Binding the helices and proline-rich loop of a tRNA-modifying enzyme, one substitution at a time

The surface in question belongs to tRNA pseudouridine synthase A from Bacteroidota, an enzyme that converts particular uridines in tRNA to pseudouridine. The binder covers a patch built from two kinds of terrain. One is helical: E40, T41, K44, A45, S47, T48 and L49 offer charge, small polar groups and a little grease, and N90, S91 and F92 close off another helix. The other is loop: F26, Q32 and I36, plus the run L93, P94, P95, S96. A binder here has to deal with an exposed aromatic ring, a lysine, and backbone groups that can still form hydrogen bonds.

MRIENLDKNTNKLRYFIAFSYNGASFFGFQIQPNEISVQETLEKALSTLLREDIKITGAGRTDTGVHAKKMYAHFETSNVLGDQLVHKLNSFLPPSIAVQEVFQVSKDLHARFSALYRTYEYYISLKKNPFTENSAWQLWRKKLDIDAMNKACEILFQYKDFTSFAKLHTDNKTNFCEMKKAVWEQRGDELVLTISADRFLRNMVRAIVGTMVEVGTGKIKPEDIHDIIEKKNRNAAGTSAPAHGLYLVDVGYNFDN, shown below, is the target sequence, numbered from its first residue.

The binder is a minibinder of 86 residues, and three of its helices face the target. In the starting design, helix 1 brings Y16 to the target's T41 and P94, and M19 to F26 and P94. Helix 2 brings Q26, which hydrogen-bonds to the backbone of N90, S91 and L93. Helix 3 lays L36, I39 and F43 against F92, and its D50 forms a salt bridge with K44. The starting sequence is MSEELLKKLRRLAATYVEMNAQDKEQLKNIVNDKELFAIFIDFVLKLFKDKYGEEAKNVTPEDVRKEILRYVRKNYRELLEYPGLQ

A model of the two together, with the target as the first chain:
């Protein structure tokens, strides 16, 4: 019976793949395959080695030019994967993508929906620095009041509706996020935001950073963050910060289940 | 293949050669190890066919290999250990 054959195709195993990428590398060559994403690159690499059409599902989307120090995706395969897969992947993937781990997980663990939190860092260079031009936002011309920026960050915890930092005209069912961390720290000549939530909206961290820089320059007061959030309108927030200063640094899961 | 499609294949081949040339030892290993080179060729071919669909259905691994070697011979000739190997 054909129905039994369909039911018996459940022997695929689910794997997580952990990887890093430099979001700027695809633009540095002037060759414009504008549609080649990190996701496509990894799918085709896995498909080549496993001789199977592999689709991956990431923990989220990152904007063009955003970096990842640790991103997760899941995929399913009929193969039992061996110890050499990571080494083989890294042997022909561009240096701008590095696979860190591949490991089996429960069929129920989903890279996007099972994630408990995401953590980003945003890097601002406070002195002109040619070595961070593609990895940090150069704001050496501005004096930033870091204490004011951190006062503004504390206000984020009083809210759950972040519509004012969401990209316009999205069909999201809700713009609710649970903020878990938001703090600016100076690390030498760099100013670094660490921000963590259960989820982030498209462009949200870059919109927050842009707005916090307006706080830092004194264009707006920390308390103005209340008014911005309560307007529930992207136009109330500042211009989005550049993508090249933003890094996804962690995605949290409970792998024990 | 058409001249337009060949131009597109050349661009993609050049892209992935240049990305790997950021680490010259990696590019050297790719082009001089027969197994790894075959994997790299298949990888570039899959990317190309995924991007261009039916237009690219008749593009072969040999087409990709030729365009990779064309670019490497022009720009990274010193990395080829066996120029007459092929």
């Amino acid at each position: 019976m054909r129905i039994e054959n369909l039911d018996k195709n459940t022997n695929k195993l689910r794997y997580f793949i952990a990887f890093s990428y430099n979001g700027a590398s695809f633009f540095g060559f002037q060759i414009q395959p504008n549609e080649i994403s990190v996701q496509e690159t990894l799918e085709k690499a896995l498909s080549t080695l496993l001789r199977e059409d592999i689709k991956i599902t990431g923990a989220g989307r990152t904007d063009t030019g955003v970096h990842a120090k640790k991103m997760y995706a899941h995929f399913e395969t009929s193969n039992v994967l061996g110890d050499q897969l990571v080494h083989k992947l890294n042997s022909f993937l561009p240096p701008s993508i590095a696979v860190q781990e591949v490991f089996q997980v429960s069929k129920d663990l989903h890279a996007r929906f099972s994630a408990l939190y995401r953590t980003y860092e945003y890097y601002i260079s406070l002195k002109k620095n040619p070595f961070t031009e593609n990895s940090a936002w150069q704001l050496w011309r501005k004096k930033l009041d870091i204490d004011a920026m951190n006062k503004a960050c504390e206000i984020l915890f009083q809210y759950k509706d972040f519509t004012s930092f969401a990209k316009l005209h999205t069909d999201n069912k809700t713009n609710f996020c649970e903020m878990k961390k938001a703090v600016w720290e100076q690390r030498g000549d760099e100013l670094v935001l660490t921000i963590s939530a259960d989820r982030f909206l498209r462009n949200m961290v870059r919109a927050i950073v842009g707005t916090m820089v307006e706080v830092g320059t004194g264009k707006i007061k920390p308390e103005d963050i209340h008014d911005i959030i309560e307007k529930k309108n992207r136009n109330a927030a500042g211009t989005s910060a550049p993508a090249h200063g933003l890094y996804l640094v962690d995605v949290g899961y409970n792998f024990d289940n | 293949m058409s001249e337009e499609l060949l131009k597109k294949l050349r661009r993609l081949a050049a892209t992935y050669v240049e990305m790997n040339a950021q680490d010259k030892e990696q590019l050297k290993n790719i082009v001089n190890d027969k197994e790894l080179f075959a994997i790299f060729i298949d990888f570039v071919l899959k990317l190309f066919k995924d991007k261009y669909g039916e237009e690219a259905k008749n593009v072969t691994p040999e087409d990709v290999r030729k365009e990779i070697l064309r670019y490497v011979r022009k720009n990274y000739r010193e990395l080829l250990e066996y120029p007459g190997l092929q």

Everything said here about structure or binding is computed, and none of it has been measured. Each step changes the incumbent, the best design so far.

What is N20Q likely to do to binding?

Likely diminish it, and by a lot. N20 is on the binder's helix 1, where it makes only slight contact with the target's F92, L93, P94 and P95. With Q20, the model no longer settles on a placement for the binder. Glutamine is the same kind of side chain, only longer, and such light contacts don't explain so large a predicted loss. The incumbent keeps N20.

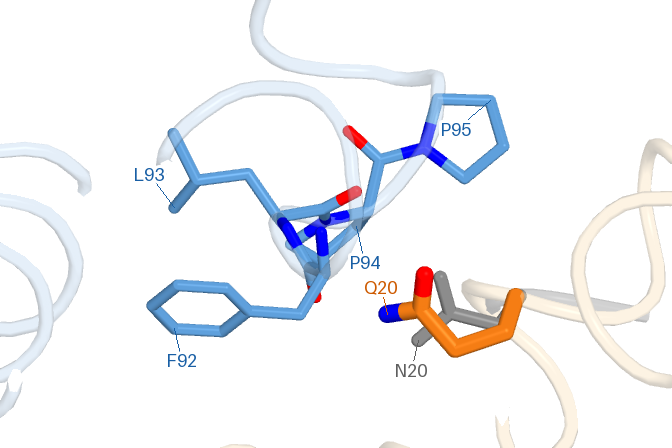
N20Q on the binder, with the old side chain in gray, the new one in orange and the target's F92, L93, P94 and P95 in blue, the variant laid onto the earlier design's pose. In every panel, a dashed line is a polar contact in that particular model; the text follows the consensus of the predictions, so the two can differ.

Is binding lost with F40L?

Yes, predicted binding declines steeply. F40 sits on helix 3 and only grazes the target's F92. L40 is nonpolar too, but it isn't aromatic, and the variant has no dependable predicted placement. Losing the ring may matter, though the slight contact it made is thin evidence. The incumbent keeps F40.

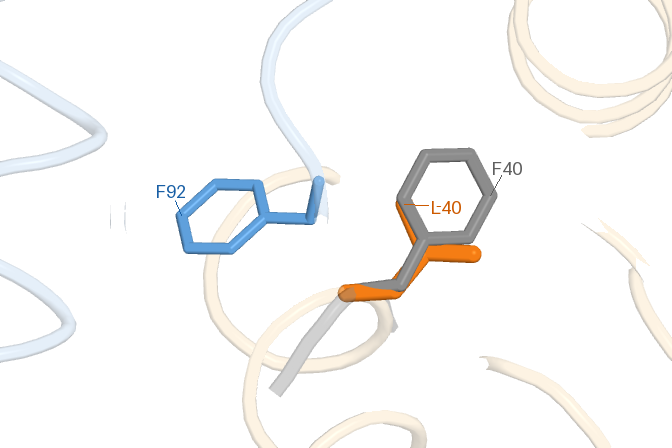
F40L on the binder, beside the target's F92.

Does F43K leave the target bound more firmly than the incumbent does? I'd be curious to hear your guess.

No, far less firmly, by the prediction. F43 is one of helix 3's main contacts, resting against the target's T41, K44, A45 and F92. K43 swaps that broad aromatic face for a flexible, positively charged chain, and the predicted complex falls apart. A plausible reason is that a charged side chain is a poor replacement for an aromatic one beside F92 and A45. The incumbent keeps F43.

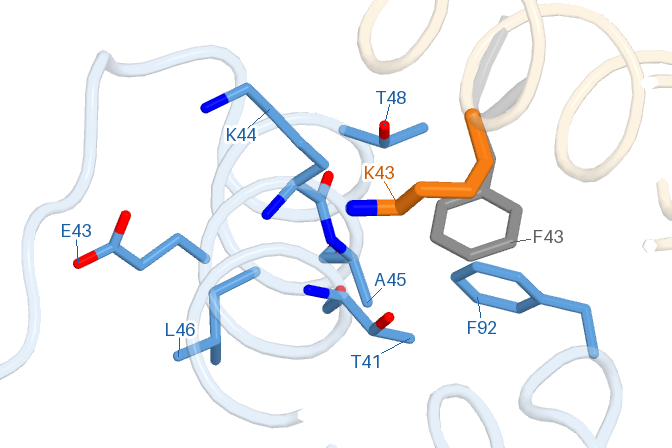
F43K on the binder, laid onto the earlier design's pose, with the target's T41, K44, A45 and F92 among the residues drawn.

What is F40Y likely to do to binding?

Likely enhance it, and strongly. Y40 keeps the ring of F40 and adds a hydroxyl, and in the model it now lies firmly against the target's F92 instead of grazing it. Two other contacts appear: the binder's N20 hydrogen-bonds to the backbone of F92, and its L47 packs against E40. The gain probably reflects this wider set of contacts as well as the new side chain. Y40 is carried forward in the new incumbent.

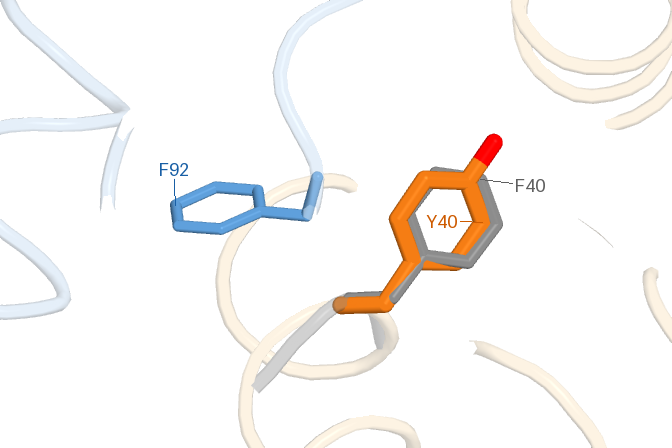
F40Y on the binder, beside the target's F92.

The incumbent has changed, so an earlier substitution can be asked about again: is binding lost with N20Q?

Yes, and the predicted decline is again large. This time the binder keeps its place, and Q20 even makes the same hydrogen bond to the backbone of the target's F92 that N20 made. The losses are elsewhere: Y16 gives up its hydrogen bond to T41, and L47 its contact with E40. The longer side chain may disturb its neighbors, but the contacts don't show how. N20 stays.

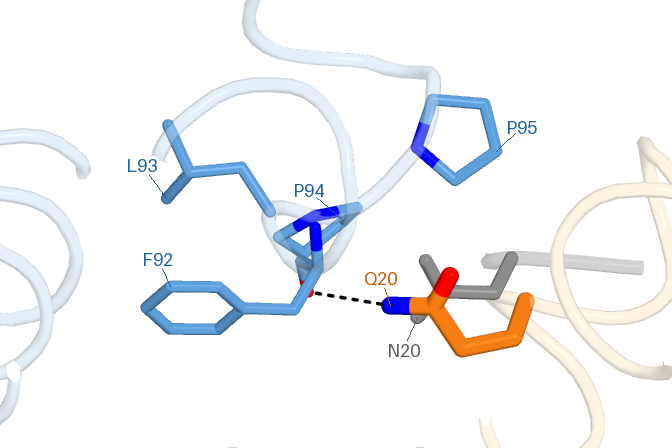
N20Q on the binder, in the design that carries Y40, with the target's F92, L93, P94 and P95.

Would Q26M hold the target more firmly than the incumbent? Your insight is welcome.

No, the model expects it to hold far less firmly. Q26, on helix 2, hydrogen-bonds to the backbone of the target's N90, S91 and L93 and also touches S91. Methionine is about as long, but its side chain can't replace those hydrogen bonds, which is the likely reason that no trustworthy placement remains. Q26 stays.

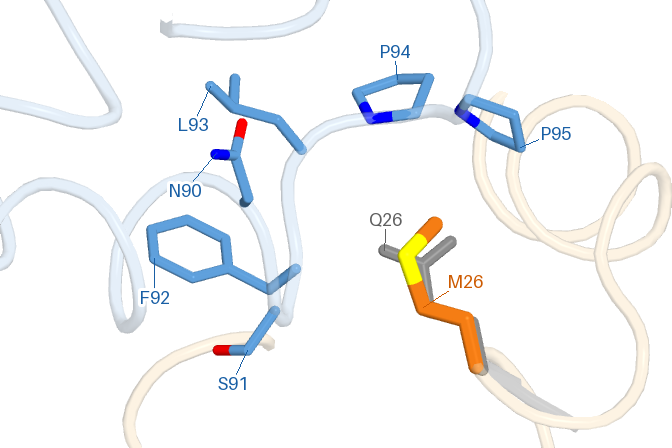
Q26M on the binder, laid onto the earlier design's pose, with the target's N90, S91, F92, L93, P94 and P95.

What is K46L likely to do to binding?

Likely enhance it. K46, on helix 3, lies along the target's K44, S47 and T48. L46 keeps K44 and S47 but gives up T48, while on helix 1 the binder's T15 picks up a contact with the target's F27. One likely benefit is that a positive charge no longer sits beside K44, and leucine can still rest on the nonpolar part of that lysine. L46 joins Y40 in the new incumbent.

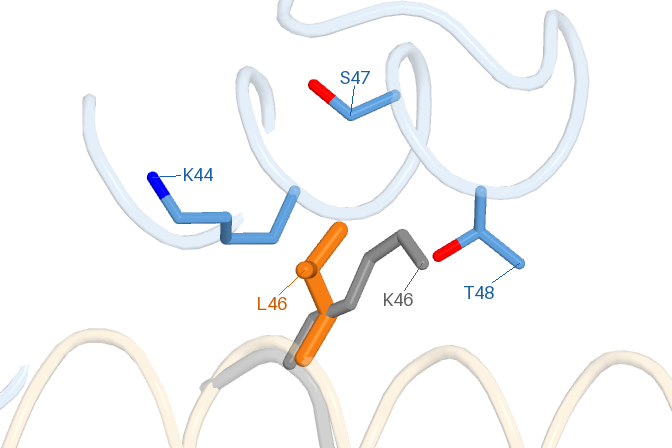
K46L on the binder, with the target's K44, S47 and T48.

Is binding lost with Y16W?

Yes, predicted binding drops sharply. Y16, on helix 1, rests on the target's I36 and P94 and hydrogen-bonds to T41. W16 is larger and still aromatic, yet the model can't place the binder with any assurance. The extra bulk may not fit with the surroundings as they stand. Y16 stays.

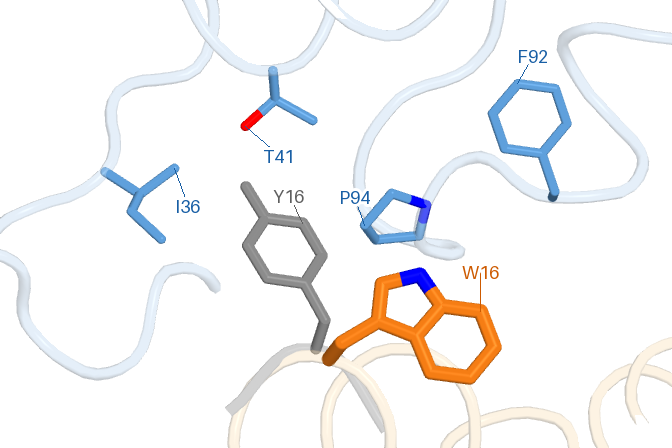
Y16W on the binder, laid onto the earlier design's pose, with the target's I36, T41, F92 and P94.

Now take two substitutions at once, Y16W and N20Q. Do they leave the target bound more firmly than the incumbent does?

Yes, more firmly, according to the prediction. W16 now packs against the target's I36, T41 and P94, although the hydrogen bond to T41 is gone. Q20 keeps the hydrogen bond to the backbone of F92. There are costs: T15 loses F27, Q26 loses its packing on S91 but not its hydrogen bonds, and L36 loses F92. Y16W alone fails in this same background, so tryptophan appears to need Q20 as its partner on helix 1. The credit belongs to the pair, and both substitutions enter the new incumbent.

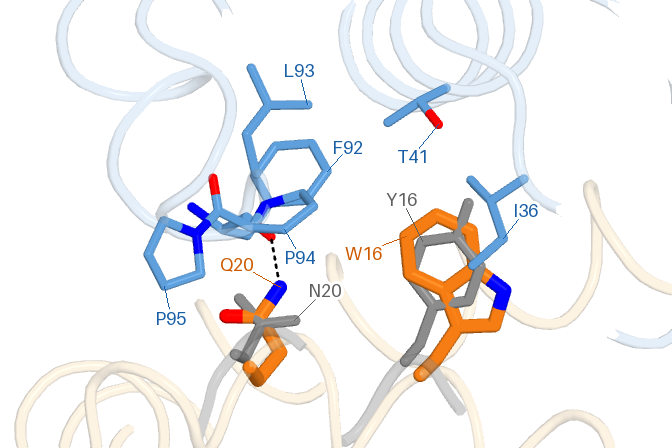
Y16W and N20Q on the binder, with the target's I36, T41, F92, L93, P94 and P95.

What is K51V likely to do to binding?

Likely diminish it, by a wide margin. K51 is near the end of the binding stretch of helix 3 and only brushes the target's Q32. V51 is shorter and uncharged, and the predicted placement is lost. So slight a contact doesn't account for that, and the cause remains open. K51 stays.

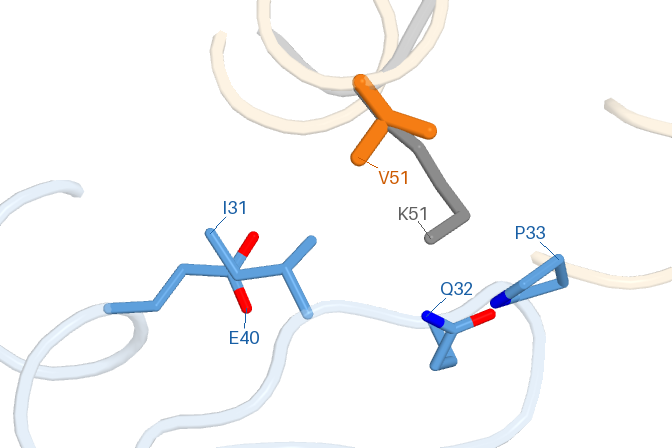
K51V on the binder, laid onto the earlier design's pose, with the target's I31, Q32, P33 and E40.

Is binding lost with L36A?

Yes, binding is predicted to decline, plainly but not catastrophically. L36, at the start of helix 3, packs against the target's S91. A36 is too small to keep any steady contact with the target, which likely explains the loss. L36 stays.

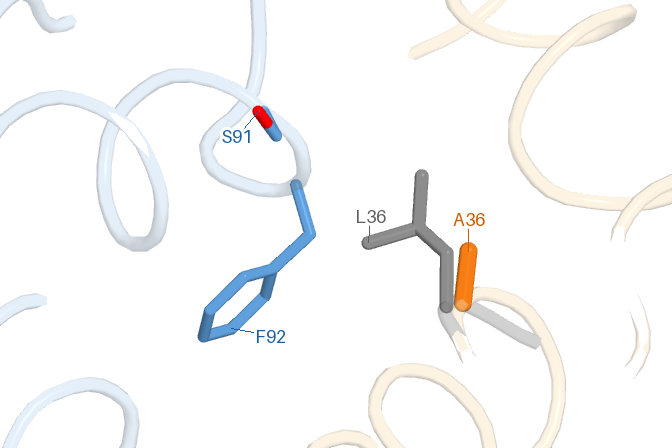
L36A on the binder, with the target's S91 and F92.

Does Y40S give a firmer hold on the target than the incumbent has? Consider what Y40 replaced.

No, a much weaker one, the model suggests. S40 keeps the hydroxyl but loses the ring, and its contact with the target's F92 shrinks to almost nothing. On helix 1, W16 also loses I36, T41 and P94. The hydroxyl evidently isn't enough by itself, and the likely reason is the missing aromatic bulk. Y40 stays.

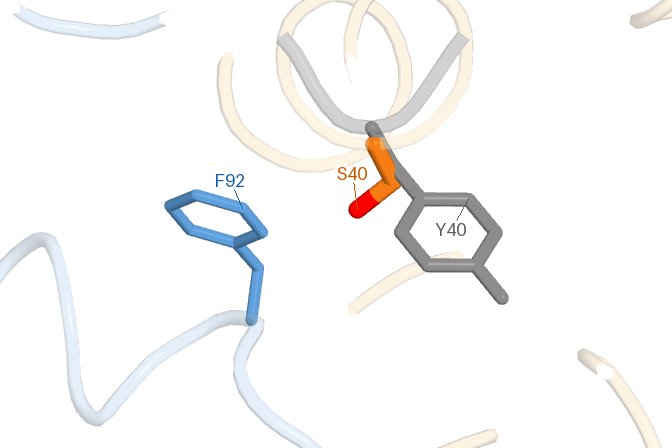
Y40S on the binder, beside the target's F92.

What is L36I likely to do to binding?

Likely nothing much. I36 packs against the target's S91 just as L36 does. The two side chains have the same size and greasiness and differ only in branching, so a near tie is unsurprising. With no predicted advantage, the incumbent keeps L36.

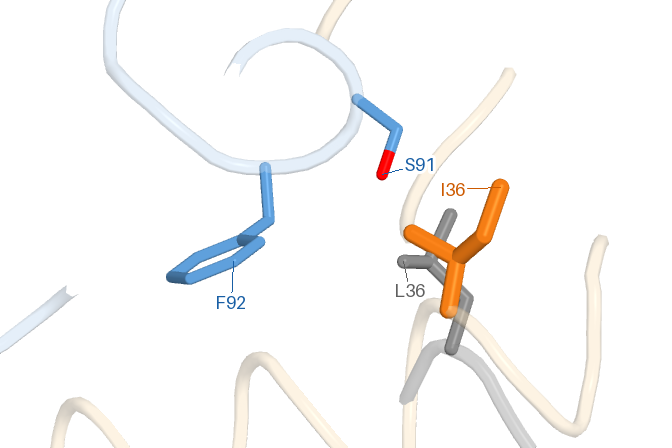
L36I on the binder, with the target's S91 and F92.

Is binding lost with Q26E?

Yes, with a severe predicted decline. E26 is nearly the same size and shape as Q26 but carries a negative charge. The hydrogen bonds to the backbone of the target's N90, S91 and L93 disappear along with any reliable placement. The charge is the likely culprit, since little else differs. Q26 stays.

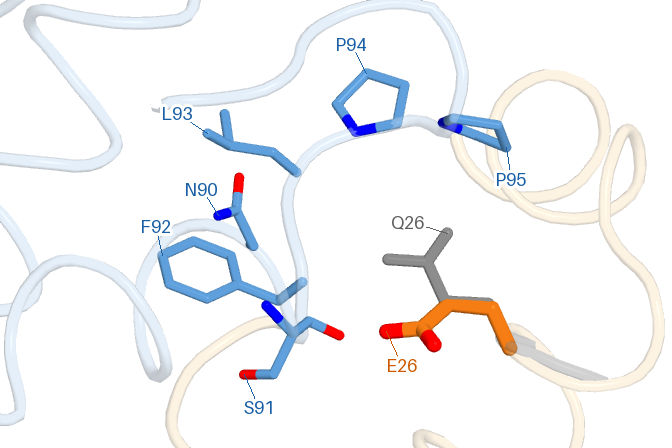
Q26E on the binder, laid onto the earlier design's pose, with the target's N90, S91, F92, L93, P94 and P95.

Suppose Q26K and F43E are made together. Is the target then held more firmly than by the incumbent?

No, far less firmly, if the model is right. Q26 supplies the backbone hydrogen bonds, and F43 packs against the target's K44, A45, T48 and F92. With K26 and E43 in their places, the binder has no credible predicted position. A negative charge near K44 might sound attractive, but it comes at the expense of the aromatic ring. This step alone can't divide the blame between the two. Both original residues stay.

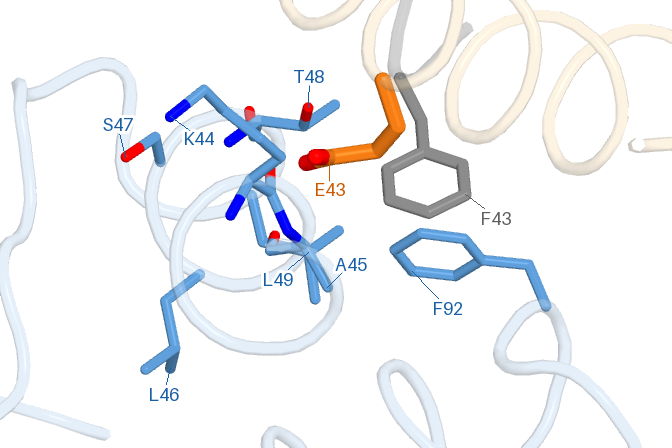
F43E on the binder, from the paired substitution, laid onto the earlier design's pose, with the target's K44, A45, L46, S47, T48, L49 and F92.

That leaves Q26K by itself. What is it likely to do to binding?

Likely diminish it, though less drastically than the pair did. K26 keeps hydrogen bonds to the backbone of the target's N90 and L93, loses the one to S91, and gains packing on F92 and P95. The new packing apparently doesn't make up for the change. Since the binder stays in place here, F43E probably added much of the damage in the pair. Q26 stays.

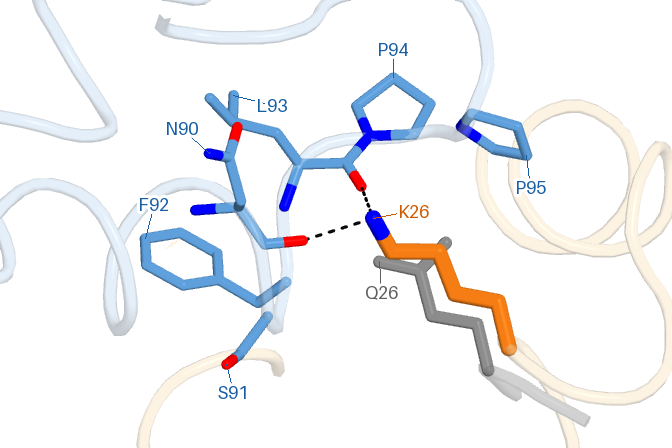
Q26K on the binder, with the target's N90, S91, F92, L93, P94 and P95.

The overall best is therefore the incumbent that carries Y16W, N20Q, F40Y and K46L, predicted to bind far better than the starting design. Its sequence is MSEELLKKLRRLAATWVEMQAQDKEQLKNIVNDKELFAIYIDFVLLLFKDKYGEEAKNVTPEDVRKEILRYVRKNYRELLEYPGLQ

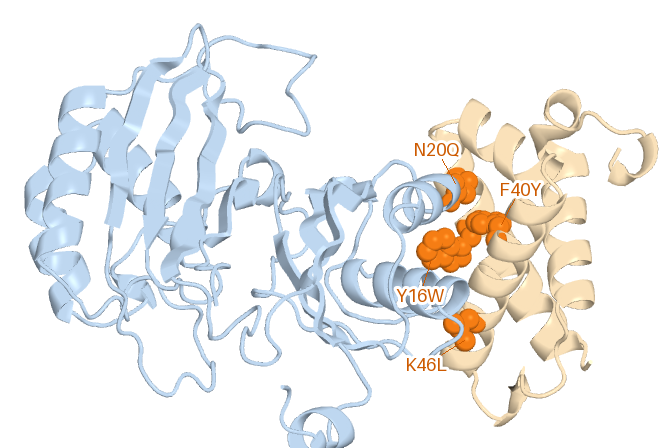
The whole final complex, with the target in pale blue, the binder in pale orange and the side chains that differ from the start as orange spheres.

What does this target want from a binder? The predictions favor aromatic side chains facing F92 from helix 3. Position 43 should stay phenylalanine: lysine fails there, and glutamate fails too, though only in company with Q26K. Position 40 favors tyrosine over phenylalanine, leucine or serine, so both ring and hydroxyl seem to count. Position 36 needs a mid-sized nonpolar side chain, leucine or isoleucine, and alanine is too small.

Position 26 calls for a neutral side chain that can hydrogen-bond to the backbone around N90, S91 and L93. Glutamine does this best; methionine and glutamate are to be avoided, and lysine is a weaker substitute. Beside K44, position 46 does better with leucine than with lysine, while D50 supplies a salt bridge that was never tested by substitution.

Positions 16 and 20 are best chosen together. Tryptophan with glutamine is favored, tyrosine with asparagine is workable, and the mixed pairs tried here do poorly. Keep K51 as well, even though its contacts don't say why. M19, I30 and I39 add nonpolar contacts in the final model, but they were never varied, so their importance is still a guess.